The target is a cold-shock protein from Streptomyces, or possibly one domain of it.

Target sequence: MSQRRSGTVQAVSEGRKEAVIRADEDGADVLAAYAELSGSDGDRPTMRVGERVTYTREEQPRGPVARDIRAAV

Starting design, a 93-residue minibinder: MSEEEAMQLTPEEERRLRELISDVALNDVKFFISLLKMAKREARRLGEPFSEEEMERLLRELVRMYGFENEPEIVEEIRRVLRRVFEAVARAA

This is the structural model for those sequences.
Amino acid sequence: MSQRRSGTVQAVSEGRKEAVIRADEDGADVLAAYAELSGSDGDRPTMRVGERVTYTREEQPRGPVARDIRAAV
Amino acid sequence: MSEEEAMQLTPEEERRLRELISDVALNDVKFFISLLKMAKREARRLGEPFSEEEMERLLRELVRMYGFENEPEIVEEIRRVLRRVFEAVARAA
């Protein structure tokens, strides 16, 4: 499994059910589909701009994506 | 202005857009700026040109998503922002 990373929600698209996370490690934009949100009520992210999240990072042909996205509370 | 700052919505642009569109639509403008940056990286990886057609395609999607087809002031303000960012992204290495 990939190492868990941390980042901040930078932008959200309600229309596409996606968000962008700015990665702490390198400042890259990491794409985050709402389908990849994980966790129960207390740990499940709301995907608001500014929210701190953790995730695993997967490199895909179109760029990095986030998996198993959780609130960093 | 740094290269990264030029590829973001400026405070002035954000202020003007907040006068014209909802917070939800503004969030999508910011999201689409990130899509432009991702499109540039993909084009470079594939050895393909990064063209203004990608910016226009994204603008059309935004306009349709929020029903701005008959709101020329809104469309032109969003176009101005996306074109500025497109040019900055195209210049980036």
């Amino acid at each position: 499994m990939s190492q868990r990373r941390s980042g901040t929600v930078q932008a959200v698209s309600e229309g596409r059910k996606e968000a962008v996370i700015r990665a702490d490690e390198d400042g890259a934009d990491v794409l985050a589909a709402y389908a990849e949100l994980s966790g129960s009520d207390g740990d499940r992210p709301t995907m608001r701009v500014g929210e701190r999240v953790t995730y695993t990072r997967e490199e895909q042909p179109r760029g990095p994506v986030a998996r198993d996205i959780r609130a960093a509370v | 202005m740094s290269e990264e700052e030029a590829m973001q919505l400026t405070p002035e642009e954000e202020r003007r857009l907040r006068e014209l569109i909802s917070d939800v639509a503004l969030n999508d403008v910011k999201f689409f700026i990130s899509l432009l940056k991702m499109a540039k990286r993909e084009a470079r990886r594939l050895g393909e040109p990064f063209s203004e057609e990608e910016m226009e395609r994204l603008l059309r999607e935004l306009v349709r998503m929020y029903g701005f087809e008959n709101e020329p002031e809104i469309v032109e303000e969003i176009r101005r922002v996306l074109r500025r960012v497109f040019e900055a992204v195209a210049r980036a290495a």

The site on the target is a surface of strands, with nonpolar Ala11, Val12, Val20 and Leu31 alongside charged Arg22 and Asp29. It extends to loops at Glu14–Arg16 and Pro61–Arg62. The binder meets it mainly through helix 3, with further contacts from helix 4.

All structures and binding outcomes here are computed predictions, not experimental measurements. Each variant mutates the binder and is compared with the reference, the best design up to that point.

## Variant 1: positions 27 and 32

The predicted grip of the Asn27→Tyr + Phe32→Glu variant on the target loosens sharply. Position 27 only grazes the target before and after. Glu32 replaces packing against target Arg16 with a salt bridge, and binder Val24 loses contact with target Glu14. The new charge pair apparently cannot offset the losses, though either mutation could be responsible.

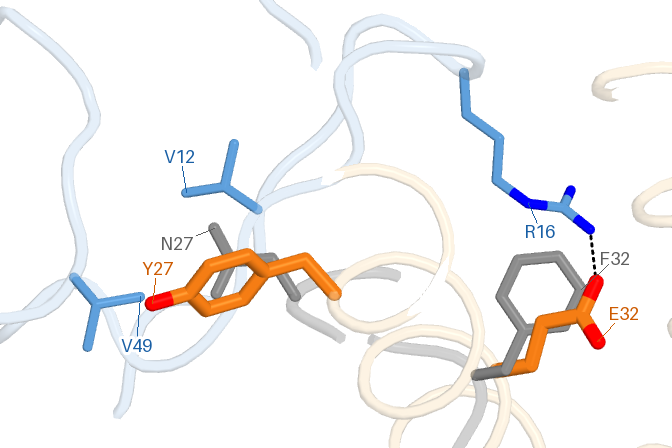
Asn27→Tyr + Phe32→Glu, with old side chains in gray, new ones in orange, and target Val12, Arg16 and Val49 in blue. Dashes in these pictures mark polar contacts in a single prediction; the text follows the consensus of the predictions, so the two can differ.

## Variant 2: position 34

With Ser34→Val in place, predicted binding rises. Serine scarcely reaches target Val20 and Asp29, whereas valine packs against both. A larger, nonpolar side chain probably fills the space over these strands better than a small hydroxyl-bearing one. This variant becomes the reference.

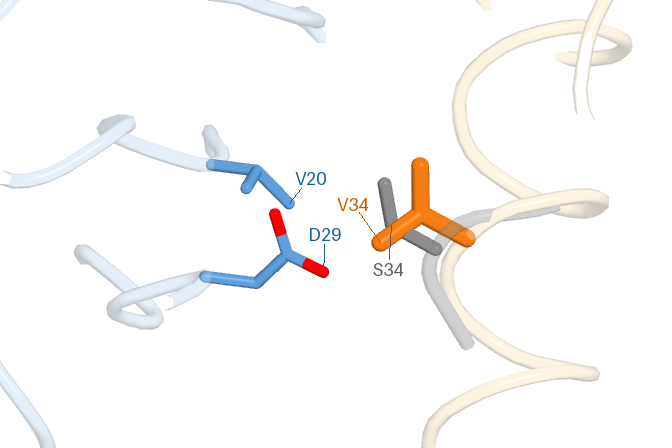
Ser34→Val beside target Val20 and Asp29.

## Variant 3: positions 31 and 45

Modelling Phe31→Ala + Arg45→Thr suggests poorer binding to the target. Binder Phe31 covers a broad target patch spanning Ala11–Ser13, Arg16, Glu18–Val20 and Leu31, of which alanine retains only Ser13. Thr45 gives up the arginine's packing and backbone hydrogen bond with target Pro61. Both losses plausibly matter, but their effects cannot be separated.

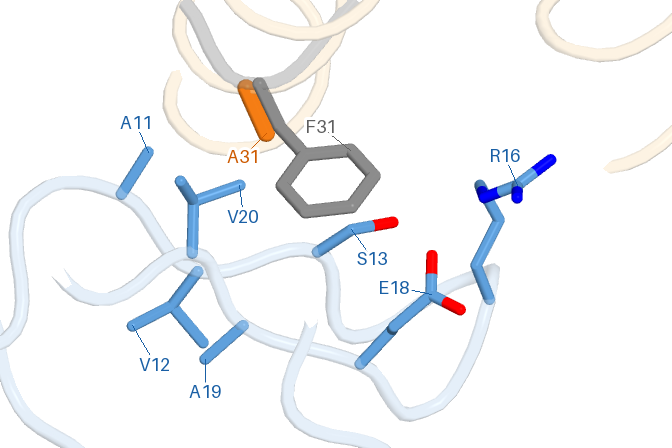
Phe31→Ala with target Ala11–Ser13, Arg16 and Glu18–Val20.

## Variant 4: positions 42 and 70

Carrying Glu42→Arg + Asn70→Arg, the binder is expected to engage the target more readily. Arg42 lies against target Arg62 as the glutamate did, now bringing like charges together, while loop position 70 has no stable target contact in either form. These contacts do not explain the gain. Both mutations enter the reference.

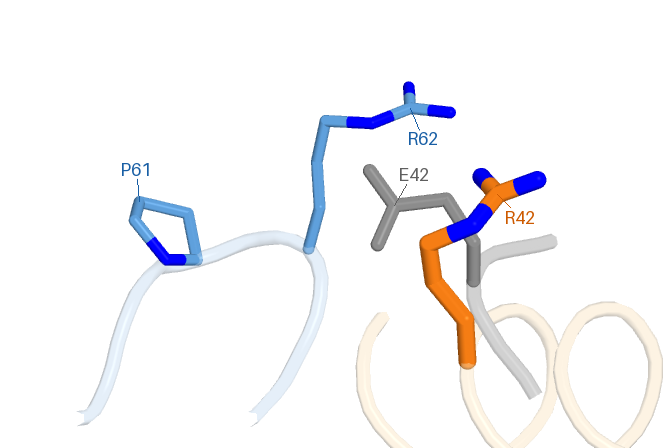
Glu42→Arg near target Pro61 and Arg62.

## Variant 5: positions 4 and 24

The modelled hold of the Glu4→Lys + Val24→Glu variant weakens. Lys4 forfeits the salt bridge to target Arg22, and Glu24 only brushes target Glu14, where valine packed, perhaps because the two acids repel. Binder Asp28 also loses contacts. Gains elsewhere, including a salt bridge from binder Arg41 to target Asp29, appear not to compensate.

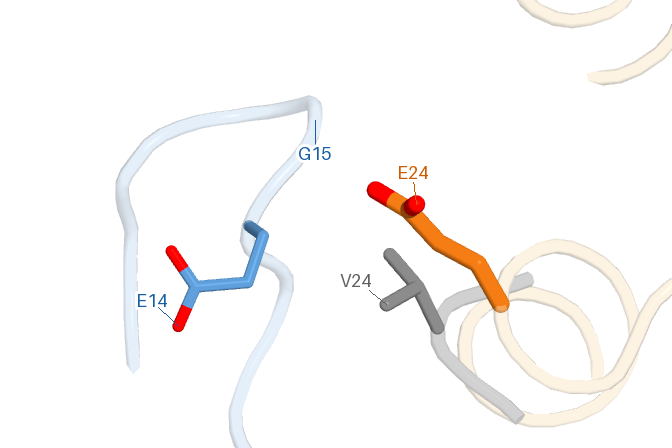
Val24→Glu beside target Glu14 and Gly15.

## Variant 6: positions 32 and 65

With Phe32→Tyr + Met65→Ile in place, computed binding falls. Tyrosine preserves the packing against target Arg16, while isoleucine keeps target Gly15 but no longer reaches Arg16. Binder Asn27 also slips off target Val12. The added hydroxyl or the branched shape of isoleucine might fit poorly, but the contacts single out neither.

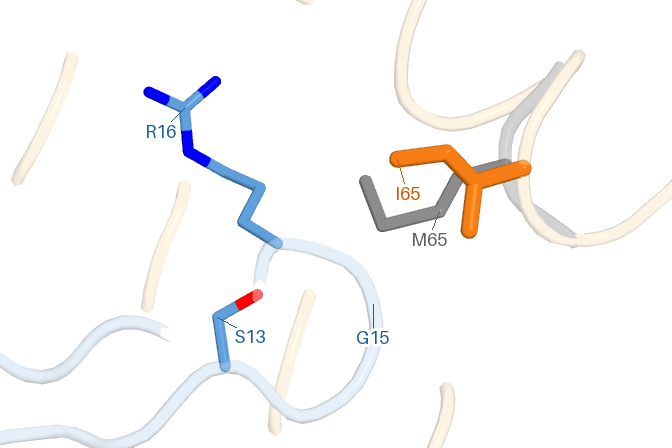
Met65→Ile with target Ser13, Gly15 and Arg16.

## Variant 7: position 28

Evaluating Asp28→Glu suggests weaker predicted binding. Glutamate keeps the hydrogen bond and packing with target Ser13 but loses the hydrogen bond to the backbone of target Gly15. Contacts made by binder Glu4 and Val24 also disappear. The shorter aspartate seems better sized to engage strand and loop together.

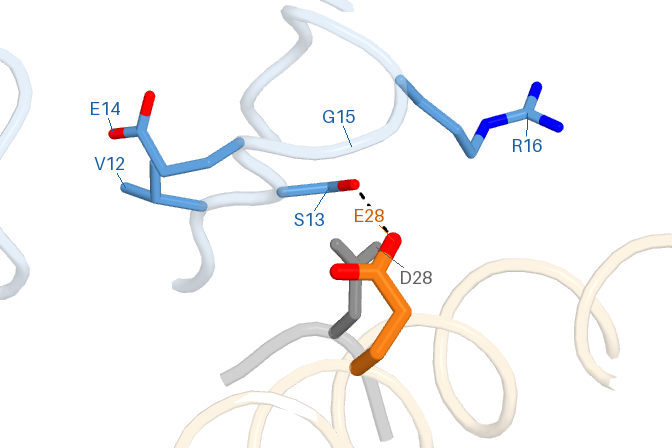
Asp28→Glu along target residues Val12 to Arg16.

## Variant 8: positions 27 and 65

Bearing Asn27→Thr + Met65→Leu, the binder is predicted to bind about as before. Threonine maintains contact with target Val12. Leucine, like isoleucine earlier, touches target Gly15 without Arg16, so that missing contact need not be costly in itself. Binder Glu61 gains packing against target Arg16, and binder Glu4 loses its salt bridge. The reference is unchanged.

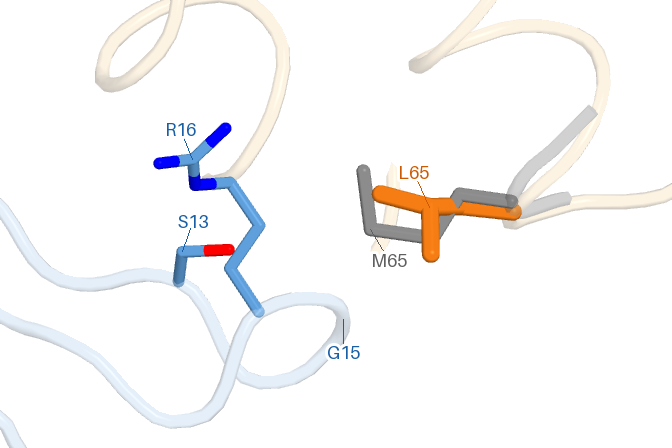
Met65→Leu with target Ser13, Gly15 and Arg16.

## Variant 9: position 61

The computed grip of the Glu61→Asp variant loosens greatly. Glutamate forms a salt bridge with target Arg16, whereas aspartate, one methylene shorter, makes no lasting target contact. Binder Val24, Asn27 and Asp28 lose contacts too. Negative charge here appears useful only if the side chain is long enough to deliver it.

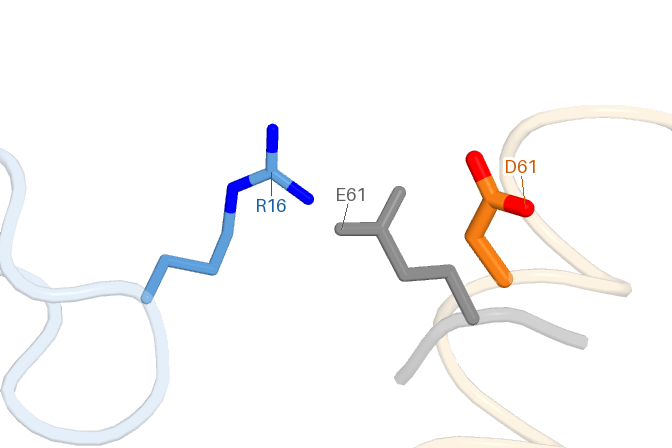
Glu61→Asp and target Arg16.

## Variant 10: position 31

With Phe31→Ile in place, predicted binding declines. Isoleucine still meets target Ala11, Val12 and Ser13 but leaves Glu18, Ala19 and Val20. Because this mutation stands alone, it suggests that hydrophobicity is insufficient and that the breadth of the aromatic ring is needed to span both strands.

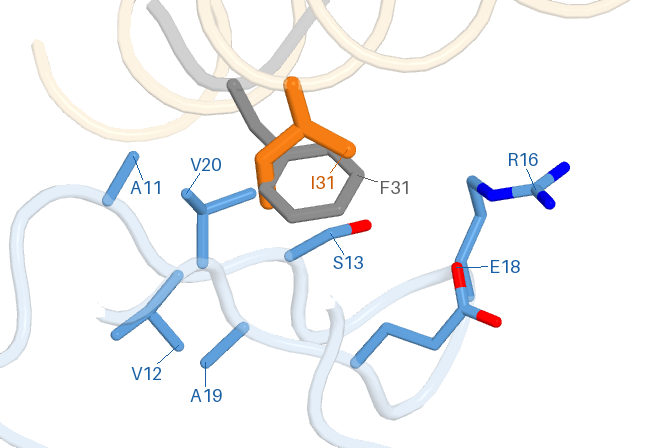
Phe31→Ile with target Ala11–Ser13, Arg16 and Glu18–Val20.

## Variant 11: positions 42 and 65

Modelling Arg42→Glu + Met65→Ile points to much poorer binding. The restored glutamate still rests against target Arg62, and Ile65 again lacks contact with target Arg16. Removing a like-charge pairing might seem helpful, so the contacts offer little explanation. The result fits a preference for arginine at 42, although Ile65 may share the blame.

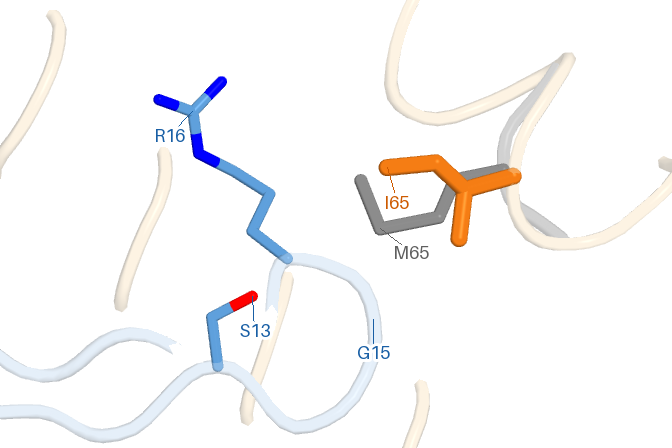
Met65→Ile near target Ser13, Gly15 and Arg16.

## Variant 12: positions 4 and 34

Carrying Glu4→Phe + Val34→Thr, the binder is expected to bind far less readily. Phe4 cannot form the salt bridge to target Arg22, and Thr34 leaves target Asp29 and only skims Val20. Variant 8 lost the same bridge without a net penalty, which hints that polarity at 34 is the larger problem, without isolating it.

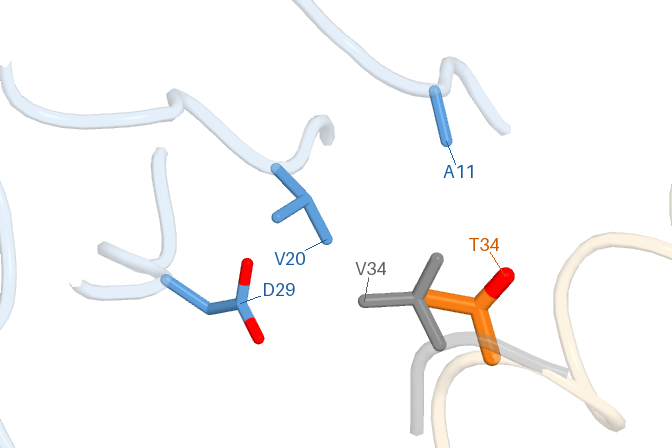
Val34→Thr with target Ala11, Val20 and Asp29.

## Variant 13: position 24

The predicted hold of the Val24→Ala variant slackens. Alanine no longer reaches target Glu14, and the bridge between binder Glu4 and target Arg22 also lapses. Together with the earlier glutamate substitution, this suggests that position 24 benefits from enough nonpolar bulk to lean on the target loop.

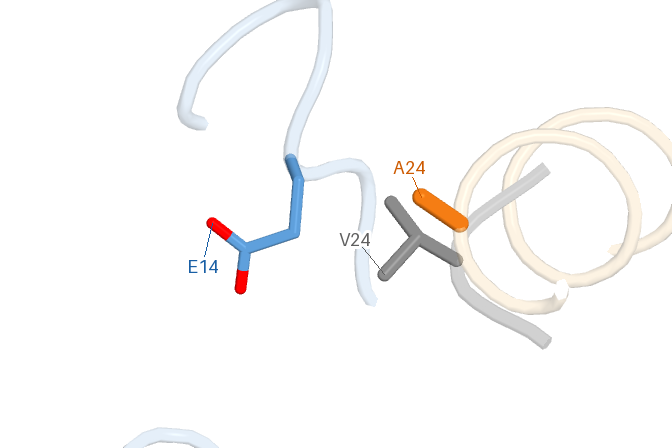
Val24→Ala and target Glu14.

## Variant 14: positions 27 and 61

With Asn27→Ile + Glu61→Asp in place, computed binding falls steeply. Isoleucine preserves contact with target Val12, but Asp61 again fails to form the salt bridge to target Arg16. Binder Glu4 and Lys37 lose their bridges as well. Since Glu61→Asp was very damaging alone, it probably accounts for much of this decline.

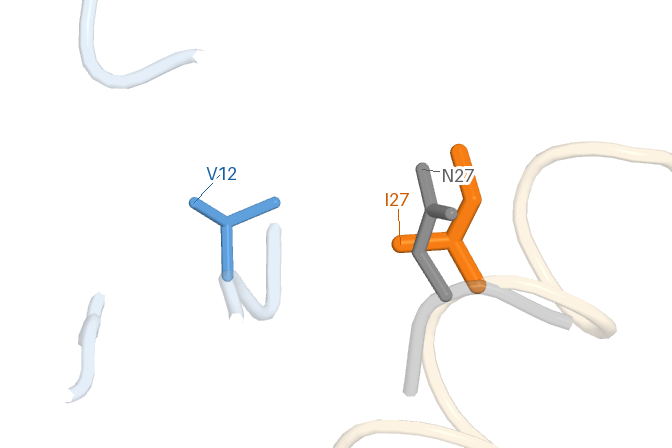
Asn27→Ile beside target Val12.

## Variant 15: positions 37 and 38

Evaluating Lys37→Arg + Met38→Arg suggests better predicted binding. Arg37 behaves like the lysine, pairing with target Asp29 while lying near target Arg22. Met38 packed against target Asp29 and Leu31. Arg38 keeps the Leu31 contact, extends to target Gly63 and Pro64, and hydrogen bonds to the backbone of Asp29, Gly63 and Pro64.

Arginine's aliphatic stem and terminal hydrogen-bond donors seem well suited to a nonpolar patch bordered by backbone carbonyls. Binder Phe31, Val34 and Arg41 also gain contacts. The improvement belongs to the pair, and both mutations join the reference.

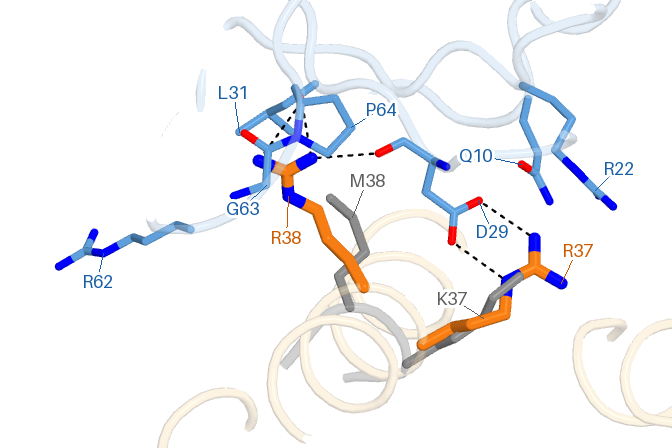
Lys37→Arg + Met38→Arg with target residues including Arg22, Asp29, Leu31, Gly63 and Pro64.

## Variant 16: position 41

Bearing Arg41→Thr, the binder is predicted to bind much as before. Threonine loses both a salt bridge to target Asp29 and a hydrogen bond to the backbone of target Gly27. These may be dispensable because binder Arg37 and Arg38 already engage that region. The reference retains Arg41.

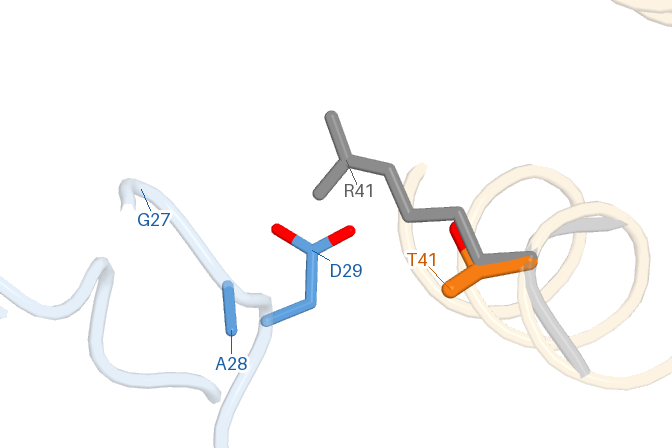
Arg41→Thr near target Gly27, Ala28 and Asp29.

## Variant 17: position 35

The modelled grip of the Leu35→Gln variant loosens markedly. Leucine packs against target Arg16, whereas glutamine makes only glancing contact with target Arg16, Val20 and Leu31. Binder Arg38 also loses its packing against target Leu31. A polar amide probably substitutes poorly for leucine among these largely aliphatic surfaces.

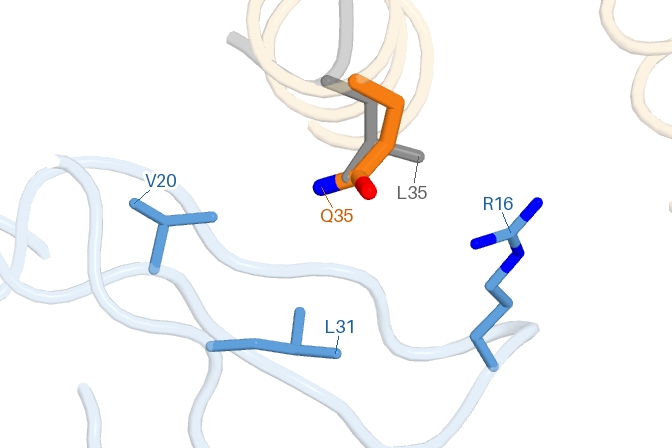
Leu35→Gln with target Arg16, Val20 and Leu31.

## Variant 18: positions 37 and 45

With Arg37→Asn + Arg45→His in place, predicted binding drops sharply. Neither new side chain keeps a stable target contact, so the salt bridge to target Asp29 and the backbone hydrogen bond to target Pro61 both vanish. Shorter reach and loss of positive charge are plausible causes, with each position's share unresolved.

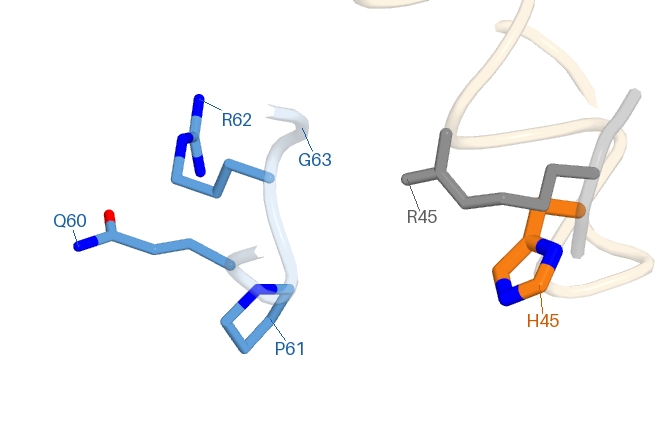
Arg45→His beside target residues Gln60 to Gly63.

## The resulting design and the target's preferences

Variant 15 is the best design overall, carrying Ser34→Val + Lys37→Arg + Met38→Arg + Glu42→Arg + Asn70→Arg. It is predicted to bind far better than the starting design, and its interface is modelled with confidence.

Final sequence: MSEEEAMQLTPEEERRLRELISDVALNDVKFFIVLLRRAKRRARRLGEPFSEEEMERLLRELVRMYGFEREPEIVEEIRRVLRRVFEAVARAA

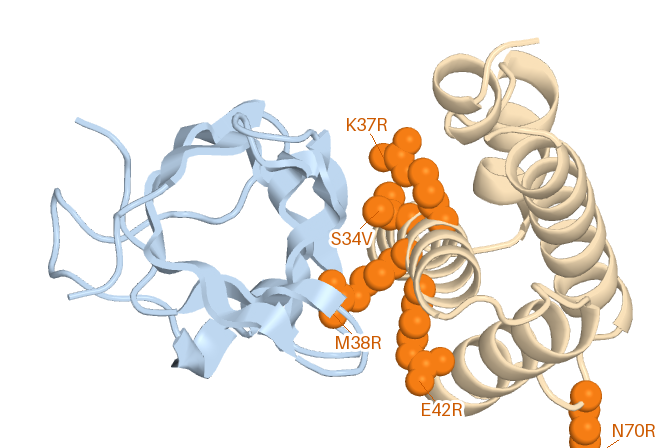
The final complex, with the target in pale blue, the binder in pale orange and side chains that differ from the start as orange spheres.

The predictions favor a nonpolar face on binder helix 3: a broad aromatic ring at 31, valine at 24 and 34, and leucine at 35. They also favor acids of particular lengths, with aspartate at 28 linking target Ser13 and Gly15, and glutamate at 61 reaching target Arg16. Each of these preferences is supported by a single mutation.

Paired mutations point, less certainly, to arginines at binder positions 37, 38, 42 and 45, facing target Asp29 and the Pro61–Pro64 segment, and to keeping phenylalanine at 32 and methionine or leucine at 65. Binder positions 27 and 41 appear to tolerate threonine. The predictions argue against shrinking the nonpolar face or making it polar, exchanging aspartate and glutamate at 28 or 61, and shortening the side chains at 37 and 45 together.